Sequence variants of a minibinder against a bacterial stress protein

Target, a bacterial stress protein: MVEPEVTSEEMKKEEKELLRHMVIFKFKDDASEEAVARLNDSFNDLPNHIPVIKDFEWGLNDSPESFDQDFTHCYMITFHSEKDRDSVYTPHPKHQEFVASLQPHLGKVFVVDYWAK

Starting minibinder, 94 residues: NIREKVINLALEILGVAFPDKNSESYLTKEKMVRENAEAIESLEDLEKAIEKLKAERDLIRKQSNDPDAFVAKELIKWLISVFEKILEILKAQQ

Folding the sequences together gives this model.
């Protein structure tokens, strides 16, 4: 069986379109270091199960500016389309399992989505 | 009988994704399935239930970094996806 052929222009557009999903957490003061580490590992594992995640990057906030409202864990997830984010990533069982595990430990969350320029 | 088909299919999907049926996550999602399928008696009712969920999703107001609002919206998005999948399955059986 021959796979559907994607045109050269569609391939170039899809490869150039980067939808960034920025997620930043502050955990509750009573969240244990072990729980936070497990949650971080779980988030980092999502790309292994969700192929529409085209790039995944994270880090601890190390800003000296003090304009960060005490957020600590920063994550950037990249998709090629809104459909991949909304119809594949969001409802994916591994993502939903992660969100459920997060809830008892999460103190604040900040989310920004943007098309990279 | 459509209601029972919707519930059974949704719980099958849920059970595959969340095998621990005693977990808070499973029980929360099961409750959402049953509550949102209560008025479904036709495929048209399932379509209306999906549109109602989409309206509820869009009405969740921004809270100052509120994790409960974030989680609630993710749950609604999950249920929308499940009901849309079930609608597709049931339409294929007609």
């Amino acid at each position: 069986m021959v796979e559907p052929e994607v045109t050269s222009e569609e391939m170039k557009k899809e490869e150039k379109e980067l939808l960034r999903h920025m997620v930043i957490f502050k955990f509750k003061d009573d969240a244990s270091e072990e729980a936070v580490a497990r949650l971080n590992d779980s988030f980092n594992d999502l790309p292994n199960h969700i192929p529409v995640i085209k790039d995944f990057e994270w880090g601890l906030n190390d800003s000296p500016e003090s304009f960060d409202q005490d957020f600590t864990h920063c994550y950037m997830i990249t998709f090629h389309s809104e459909k991949d984010r909304d119809s594949v990533y969001t409802p994916h069982p591994k993502h939903q399992e992660f969100v459920a595990s997060l809830q008892p430990h999460l103190g604040k969350v900040f989310v920004v989505d943007y098309w990279a320029k | 009988n459509i209601r029972e088909k919707v519930i059974n299919l949704a719980l099958e999907i849920l059970g595959v994704a969340f095998p621990d049926k005693n977990s808070e996550s499973y029980l929360t999602k099961e409750k959402m399935v049953r509550e949102n399928a209560e008025a479904i008696e036709s495929l048209e009712d399932l379509e209306k239930a999906i549109e109602k969920l989409k309206a509820e999703r869009d009405l969740i107001r921004k809270q100052s970094n509120d994790p409960d609002a974030f989680v609630a919206k993710e749950l609604i998005k999950w249920l929308i996806s499940v009901f849309e999948k079930i609608l597709e399955i049931l339409k294929a059986q007609q």

The site comprised a largely helical stretch of the target, from Thr90 to Gln103, and the loop and strand that follow, from Leu106 to Val111. Binder helix 4 lay across it, presenting Pro67, Phe70, Val71, Glu74, Lys77, Trp78 and Ser81. Binder Ala17 and Phe18 met target Pro93, Gln96 and Glu97, while binder Asn65 paired its backbone with target Val109. All structures and binding changes were computed, not measured. Each round mutated the best design so far, called the parent sequence.

Round 1 combined K29Y and P67L, and the variant's predicted affinity was far lower than that of the parent sequence. Binder Lys29, in helix 2, had grazed target Gln96 and Ala100, and Pro67, early in helix 4, had rested against target Leu106 and Gly107. The variant could not be placed reliably on the target, so neither larger side chain could be singled out as the cause.

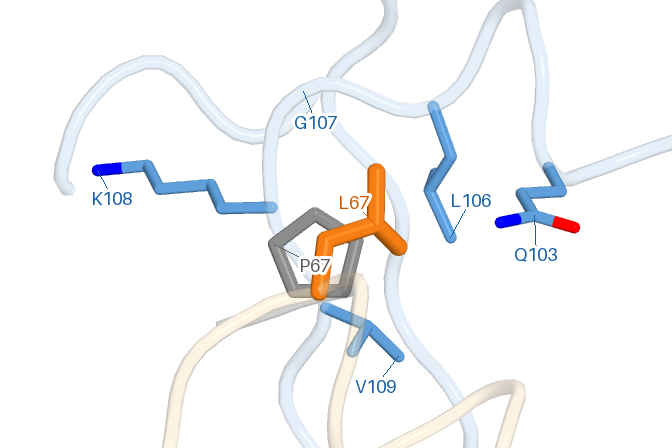
P67L near target Leu106, Gly107 and Lys108, with the old side chain in gray, the new one in orange and target residues in blue. Each close-up shows one of several predicted models, with close polar atoms joined by dashes; a bond that most other predictions lack is treated as absent in the text.

Round 2 tested F18A with E74R, and modelled binding strength fell far below that of the parent sequence. Binder loop residue Phe18 had lain against target Gln96 and Glu97, while Glu74 had touched target Val99 and hydrogen-bonded through its backbone to Gln96. No dependable binding geometry emerged. The lost ring, the reversed charge or both may have been responsible.

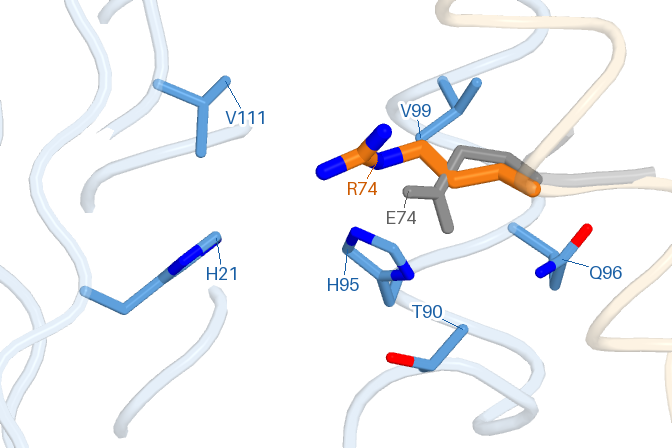
E74R with target Thr90, His95, Gln96 and Val99.

After A17L and F18Y in round 3, the binder was expected to roughly match the parent sequence in affinity. Leu17, in binder helix 1, met target Pro93 as alanine had. Tyr18 only brushed target Pro93, Gln96 and Glu97, so this pair, which kept an aromatic ring, apparently tolerated looser contact. Neither mutation was kept.

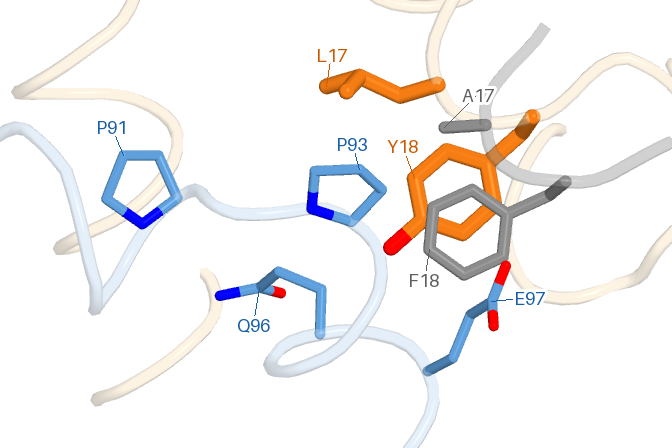
A17L and F18Y beside target Pro93, Gln96 and Glu97.

Round 4 introduced V71H and E74Y, and computed affinity was lower than for the parent sequence. Binder Val71 had sat against target Val99 and Gln103, with Glu74 also reaching Val99. Two rings on this face of helix 4 may have crowded the target helix, although the model gave no trustworthy arrangement in which to check this.

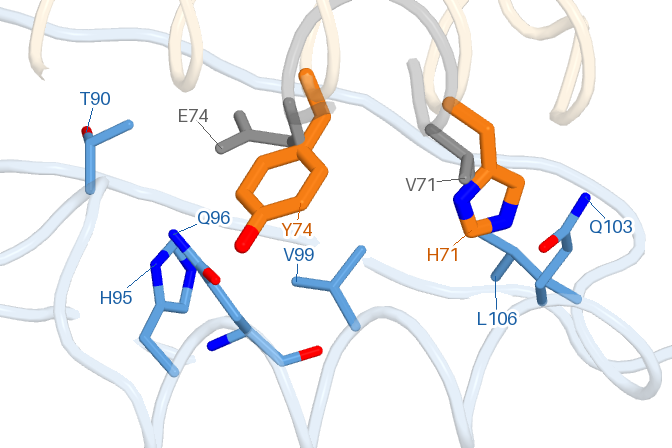
V71H and E74Y with target Gln96, Val99 and Gln103.

In round 5, predicted binding strength for A17W was about level with the parent sequence. The binder's new indole retained the contact with target Pro93 and extended to His92. Position 17 thus seemed to have room for bulk without profiting from it, and alanine stayed.

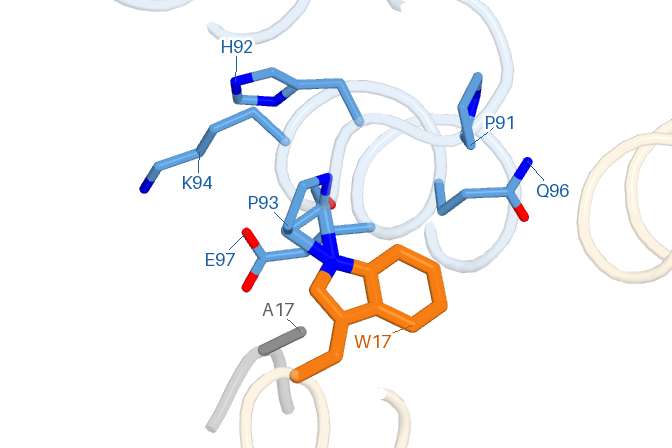
A17W near target Pro91, His92 and Pro93.

After W78F in round 6, the model indicated near parity with the parent sequence. Binder Trp78 had leaned on target Gln96, and Phe78 touched both Gln96 and Pro91. A smaller aromatic ring appeared sufficient at this point on helix 4, but brought no advantage and was not adopted.

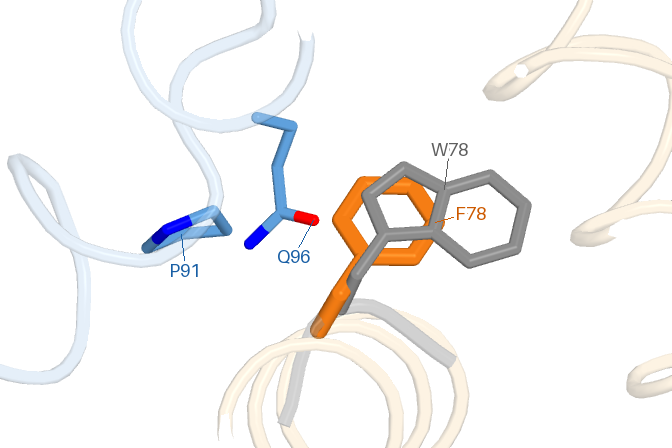
W78F with target Pro91 and Gln96.

Round 7 made the loop mutation S64D, and predicted affinity was higher than that of the parent sequence. Neither residue held a lasting contact with the target, although neighbouring binder Asn65 now also packed against target Val109. Aspartate may have shifted the loop leading into helix 4, an indirect effect at most. S64D was carried forward.

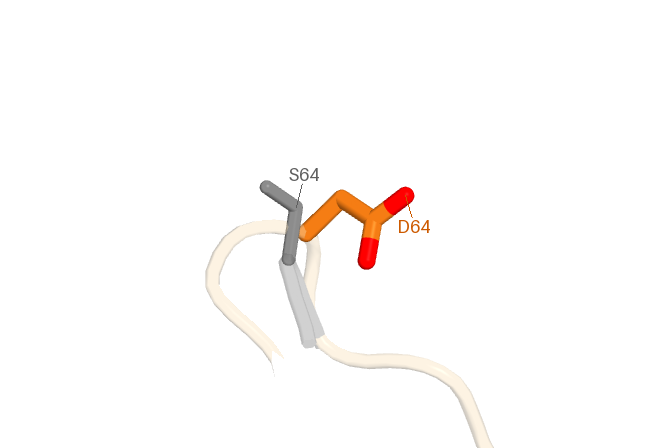
S64D, with no target residue near enough to be drawn.

In round 8, computed binding for E74T seemed level with the parent sequence, which was retained. Binder Thr74 preserved the hydrogen bond to target Gln96 and the contact with Val99, and binder Phe70 also reached Val99. Because that bond used the binder's backbone, it plausibly needed neither the length nor the charge of glutamate.

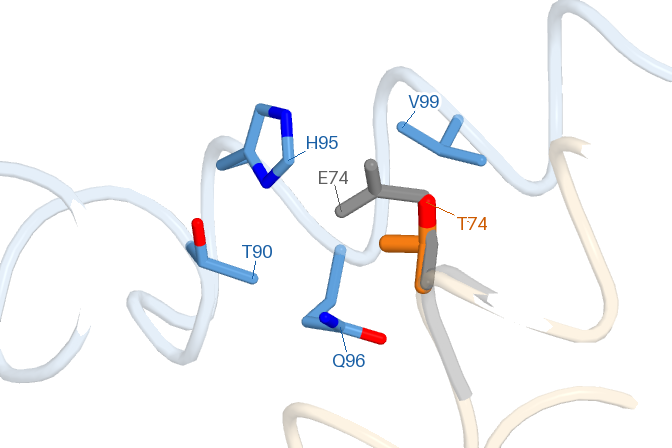
E74T beside target His95, Gln96 and Val99.

After K73V in round 9, the binder showed a predicted gain in affinity over the parent sequence. Position 73 lay in helix 4 but engaged the target consistently as neither lysine nor valine. The contacts therefore did not explain why a small hydrophobic residue outperformed a charged one. K73V joined the parent sequence.

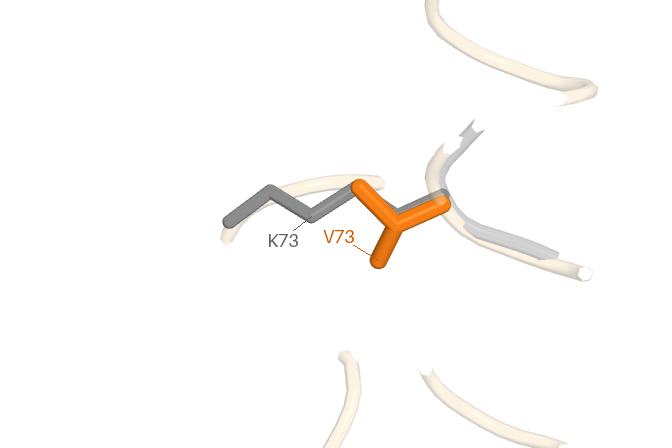
K73V, with no target residue within drawing range.

Round 10 paired D68T with F70Y in helix 4, and modelled affinity was about the same as for the parent sequence. Thr68 gave up the hydrogen bond that binder Asp68 had made to target Gln103, while Tyr70 covered target Val109 and Val111 as phenylalanine had. A new hydrogen bond from binder Ser25 to target Glu97 may have offset the loss. The pair was not retained.

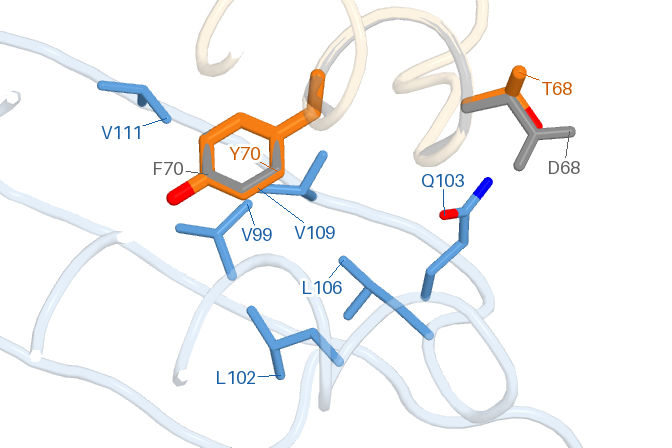
D68T and F70Y with target Gln103, Val109 and Val111.

In round 11, expected binding strength for K77G was comparable to that of the parent sequence. Binder Lys77 had rested on target Thr90, which glycine scarcely reached, and binder Asn65 lost packing against target Phe71 and Val109. In possible compensation, binder Lys29 hydrogen-bonded to target Gln96 and binder Glu74 met target His95. The parent sequence was unchanged.

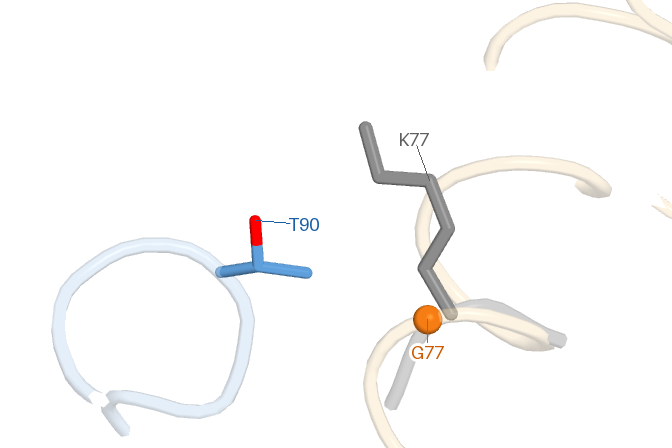
K77G next to target Thr90.

After A17Q and P67G in round 12, computed affinity rose above that of the parent sequence. Binder Gln17 stayed on target Pro93. Gly67 exchanged proline's packing for a backbone-to-backbone hydrogen bond with target Gly107; unlike proline, glycine has an amide hydrogen and no side chain to hinder a close approach. Binder Phe70 gained target Leu102 and Leu106, and binder Lys29 bonded to target Gln96. Meanwhile binder Phe18 left target Gln96, and binder Asn65 left target Phe71 and Lys108. Closer seating of helix 4 was a plausible explanation, but neither mutation was tested alone. Both were carried forward.

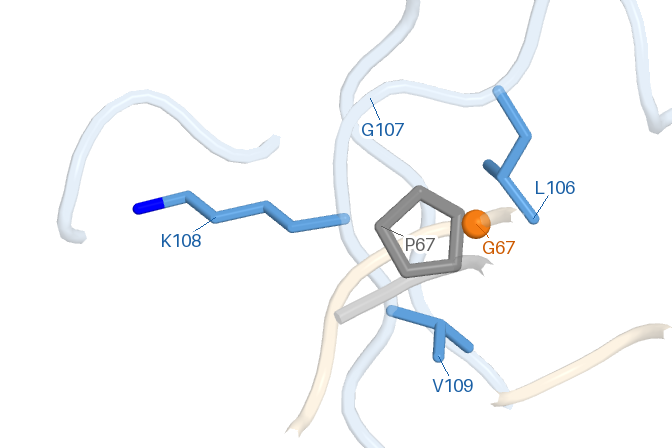
P67G alongside target Leu106, Gly107, Lys108 and Val109.

Round 13 combined F18M and S25N, and predicted affinity was far lower than that of the parent sequence. Binder Phe18 had covered target Pro93 and Glu97, whereas methionine found no stable partner. In binder helix 2, Ser25 had skimmed target Glu97, and Asn25 met Ala100 instead. Binder Asn65 drew closer to target Val109, but binder Phe70 lost target Leu102. A flexible chain may have been a poor substitute for the flat ring, though S25N could also have contributed.

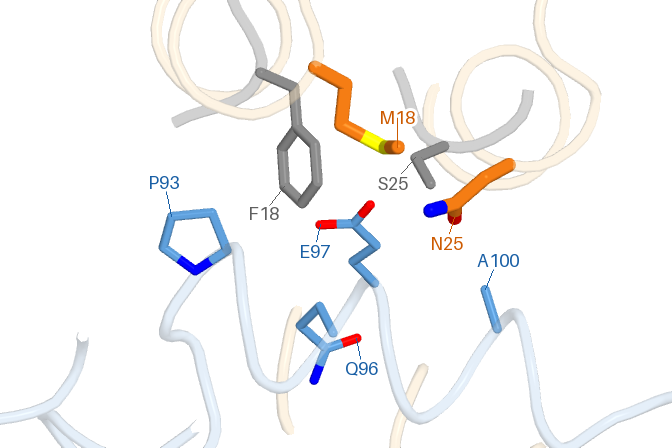
F18M and S25N with target Pro93, Glu97 and Ala100.

In round 14, modelled binding for D68F with E74M was much weaker than for the parent sequence. Binder Phe68 pressed against target Gln103, which aspartate had only grazed, and Met74 kept the backbone bond to target Gln96 and the contact with Val99. These contacts did not account for the drop that came with replacing two acidic residues by hydrophobic ones.

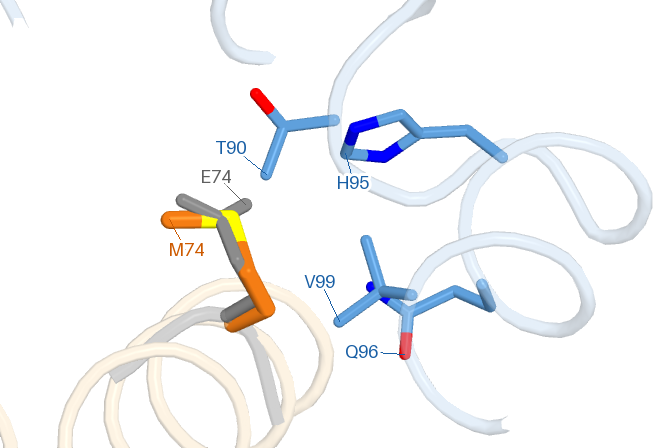
E74M near target His95, Gln96 and Val99.

After F18G and S81T in round 15, the binder showed a large predicted loss relative to the parent sequence. Gly18 no longer engaged target Pro93 or Glu97. Thr81, further along helix 4, met target Pro91 as serine had, and binder Phe70 added target Val111. The result again suggested a need for the ring at position 18, without excluding a cost from the branched threonine.

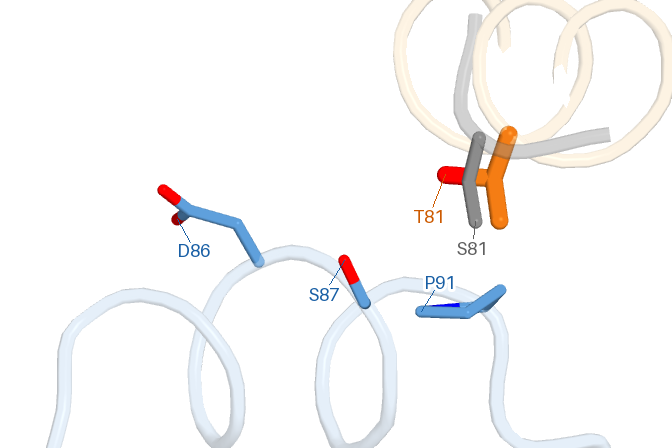
S81T with target Asp86, Ser87 and Pro91.

Round 16 tested K77G with S81A, and computed affinity was higher than that of the parent sequence. Binder Gly77 largely withdrew from target Thr90, while Ala81 kept serine's contact with target Pro91. Elsewhere, binder Asp68 hydrogen-bonded to target Gln103, and binder Phe70 and Glu74 reached target Phe25 and His95, respectively. Alanine favors helices, and its methyl group may have suited the nonpolar proline ring. K77G alone had been neutral, but in an earlier background, so the gain could not be assigned firmly to S81A. Both were kept.

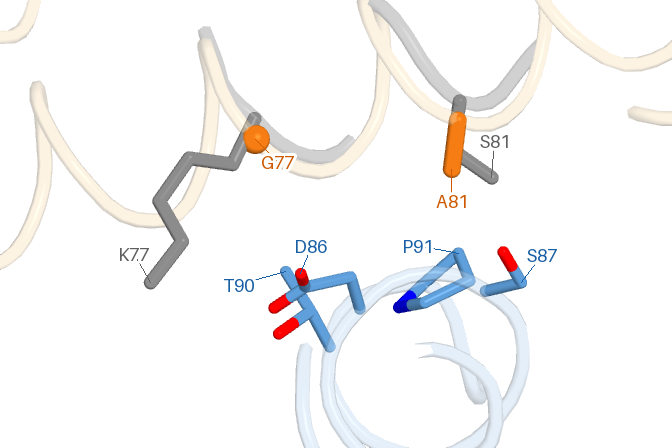
K77G and S81A beside target Ser87, Thr90 and Pro91.

In round 17, predicted binding for D64S with V71A was stronger than for the parent sequence. Binder Ala71 held on to target Gln103 but not Val99, and binder Phe70 lost target Phe25. Position 64 returned to its starting serine, still without a settled target contact. The contacts offered no clear reason for the gain. Alanine may have suited helix 4 better than valine, but its effect was not separated from the reversion. Both mutations were carried forward.

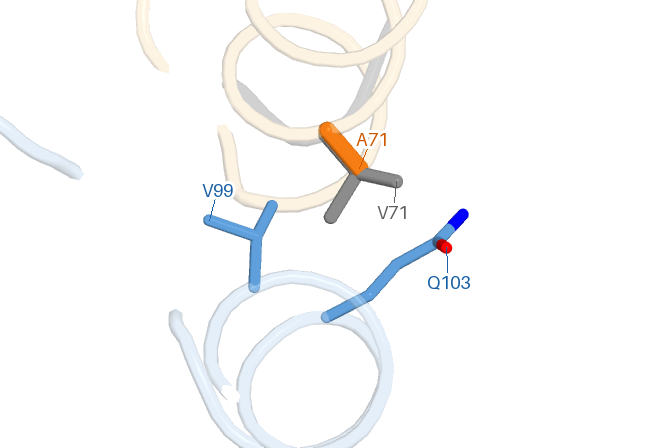
V71A with target Val99 and Gln103.

After N65D and E74T in round 18, expected affinity remained close to that of the parent sequence. Binder Asp65 maintained the loop's backbone pairing with target Val109, and Thr74 kept target Gln96 and Val99 while releasing His95. Binder Phe70 regained target Phe25, and binder Gln17 lost a hydrogen bond to the backbone of target Pro91. Both mutated positions bonded through their main chain, which may explain their tolerance. Neither mutation was adopted.

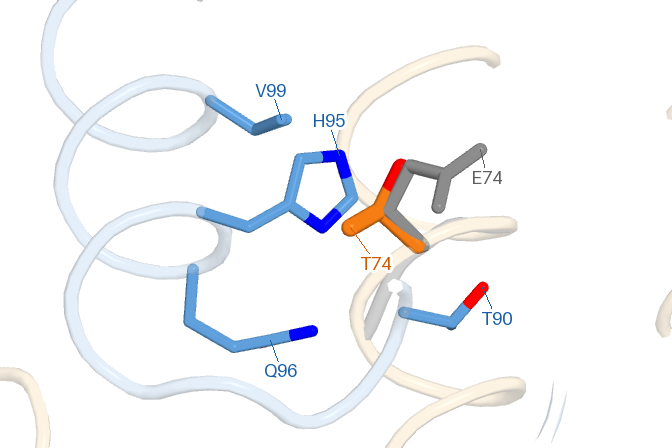
E74T among target Thr90, His95, Gln96 and Val99.

Round 19 introduced Q17R and G67R, and modelled affinity was far lower than that of the parent sequence. Binder Arg17 still touched target Pro93 but lacked glutamine's bond to Pro91. Arg67 lay against target Gln103 and Leu106, forfeiting the backbone bond that Gly67 by then made with Leu106, and brought its positive charge close to target Lys28. Binder Phe18 also shifted from target Glu97 to Gln96. Charge repulsion and the lost hydrogen bonds were likely contributors.

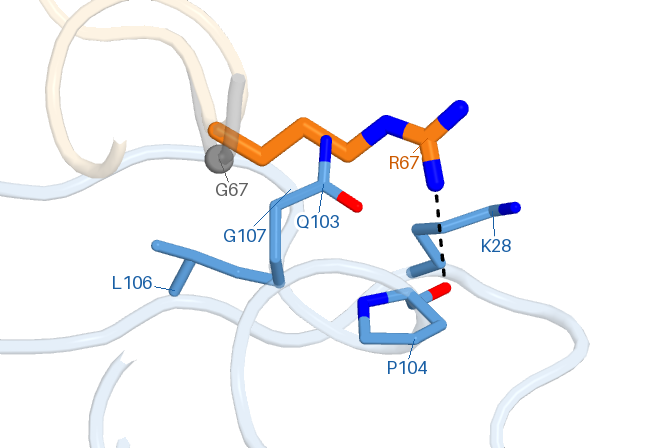
G67R near target Lys28, Gln103 and Leu106.

The best design overall came from round 17. It differed from the start by A17Q, P67G, V71A, K73V, K77G and S81A, and was predicted to bind far better, with a confidently modelled interface.

Final sequence: NIREKVINLALEILGVQFPDKNSESYLTKEKMVRENAEAIESLEDLEKAIEKLKAERDLIRKQSNDGDAFAAVELIGWLIAVFEKILEILKAQQ

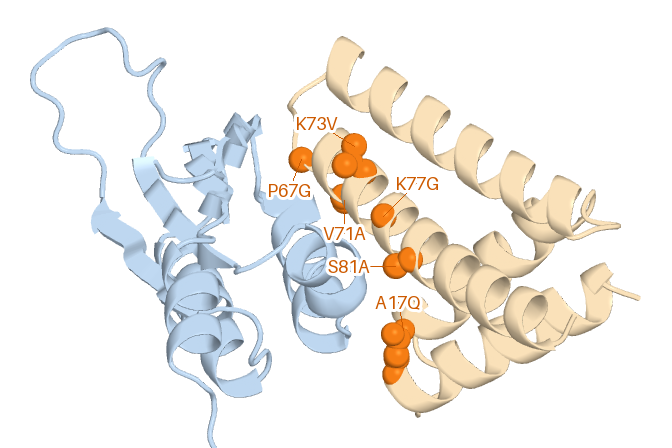
The final complex, with the target in pale blue, the binder in pale orange and side chains that differ from the start as orange spheres.

Against this target, the predictions favored a helix combining aromatic anchors with small neighbours. Binder Phe70 occupied the hydrophobic patch of target Val99, Leu102, Leu106 and Val109, and Trp78 covered target Pro91 and Gln96; variants containing Tyr70 or Phe78 were tolerated. Gly67, Ala71, Gly77 and Ala81 each arrived in a favorable pair of mutations, while Val73 helped without steady contact. Outside that helix, the predictions favored an aromatic ring at binder position 18, against target Pro93 and Glu97. Position 17 accepted varied sizes, with glutamine able to bond to the backbone of target Pro91.

The favored polar contacts were backbone hydrogen bonds from binder positions 65, 67 and 74 to target Val109, Leu106 and Gln96, supported by binder Lys29 and Asp68 bonding to target Gln96 and Gln103. Glutamate or threonine served at position 74. The predictions disfavored variants that removed the ring at 18, placed bulk at 67 (including a positive charge near target Lys28), put rings at both 71 and 74, or made both 68 and 74 hydrophobic. Each of those losses came from paired mutations, so they argue more firmly against the combinations than against any single residue.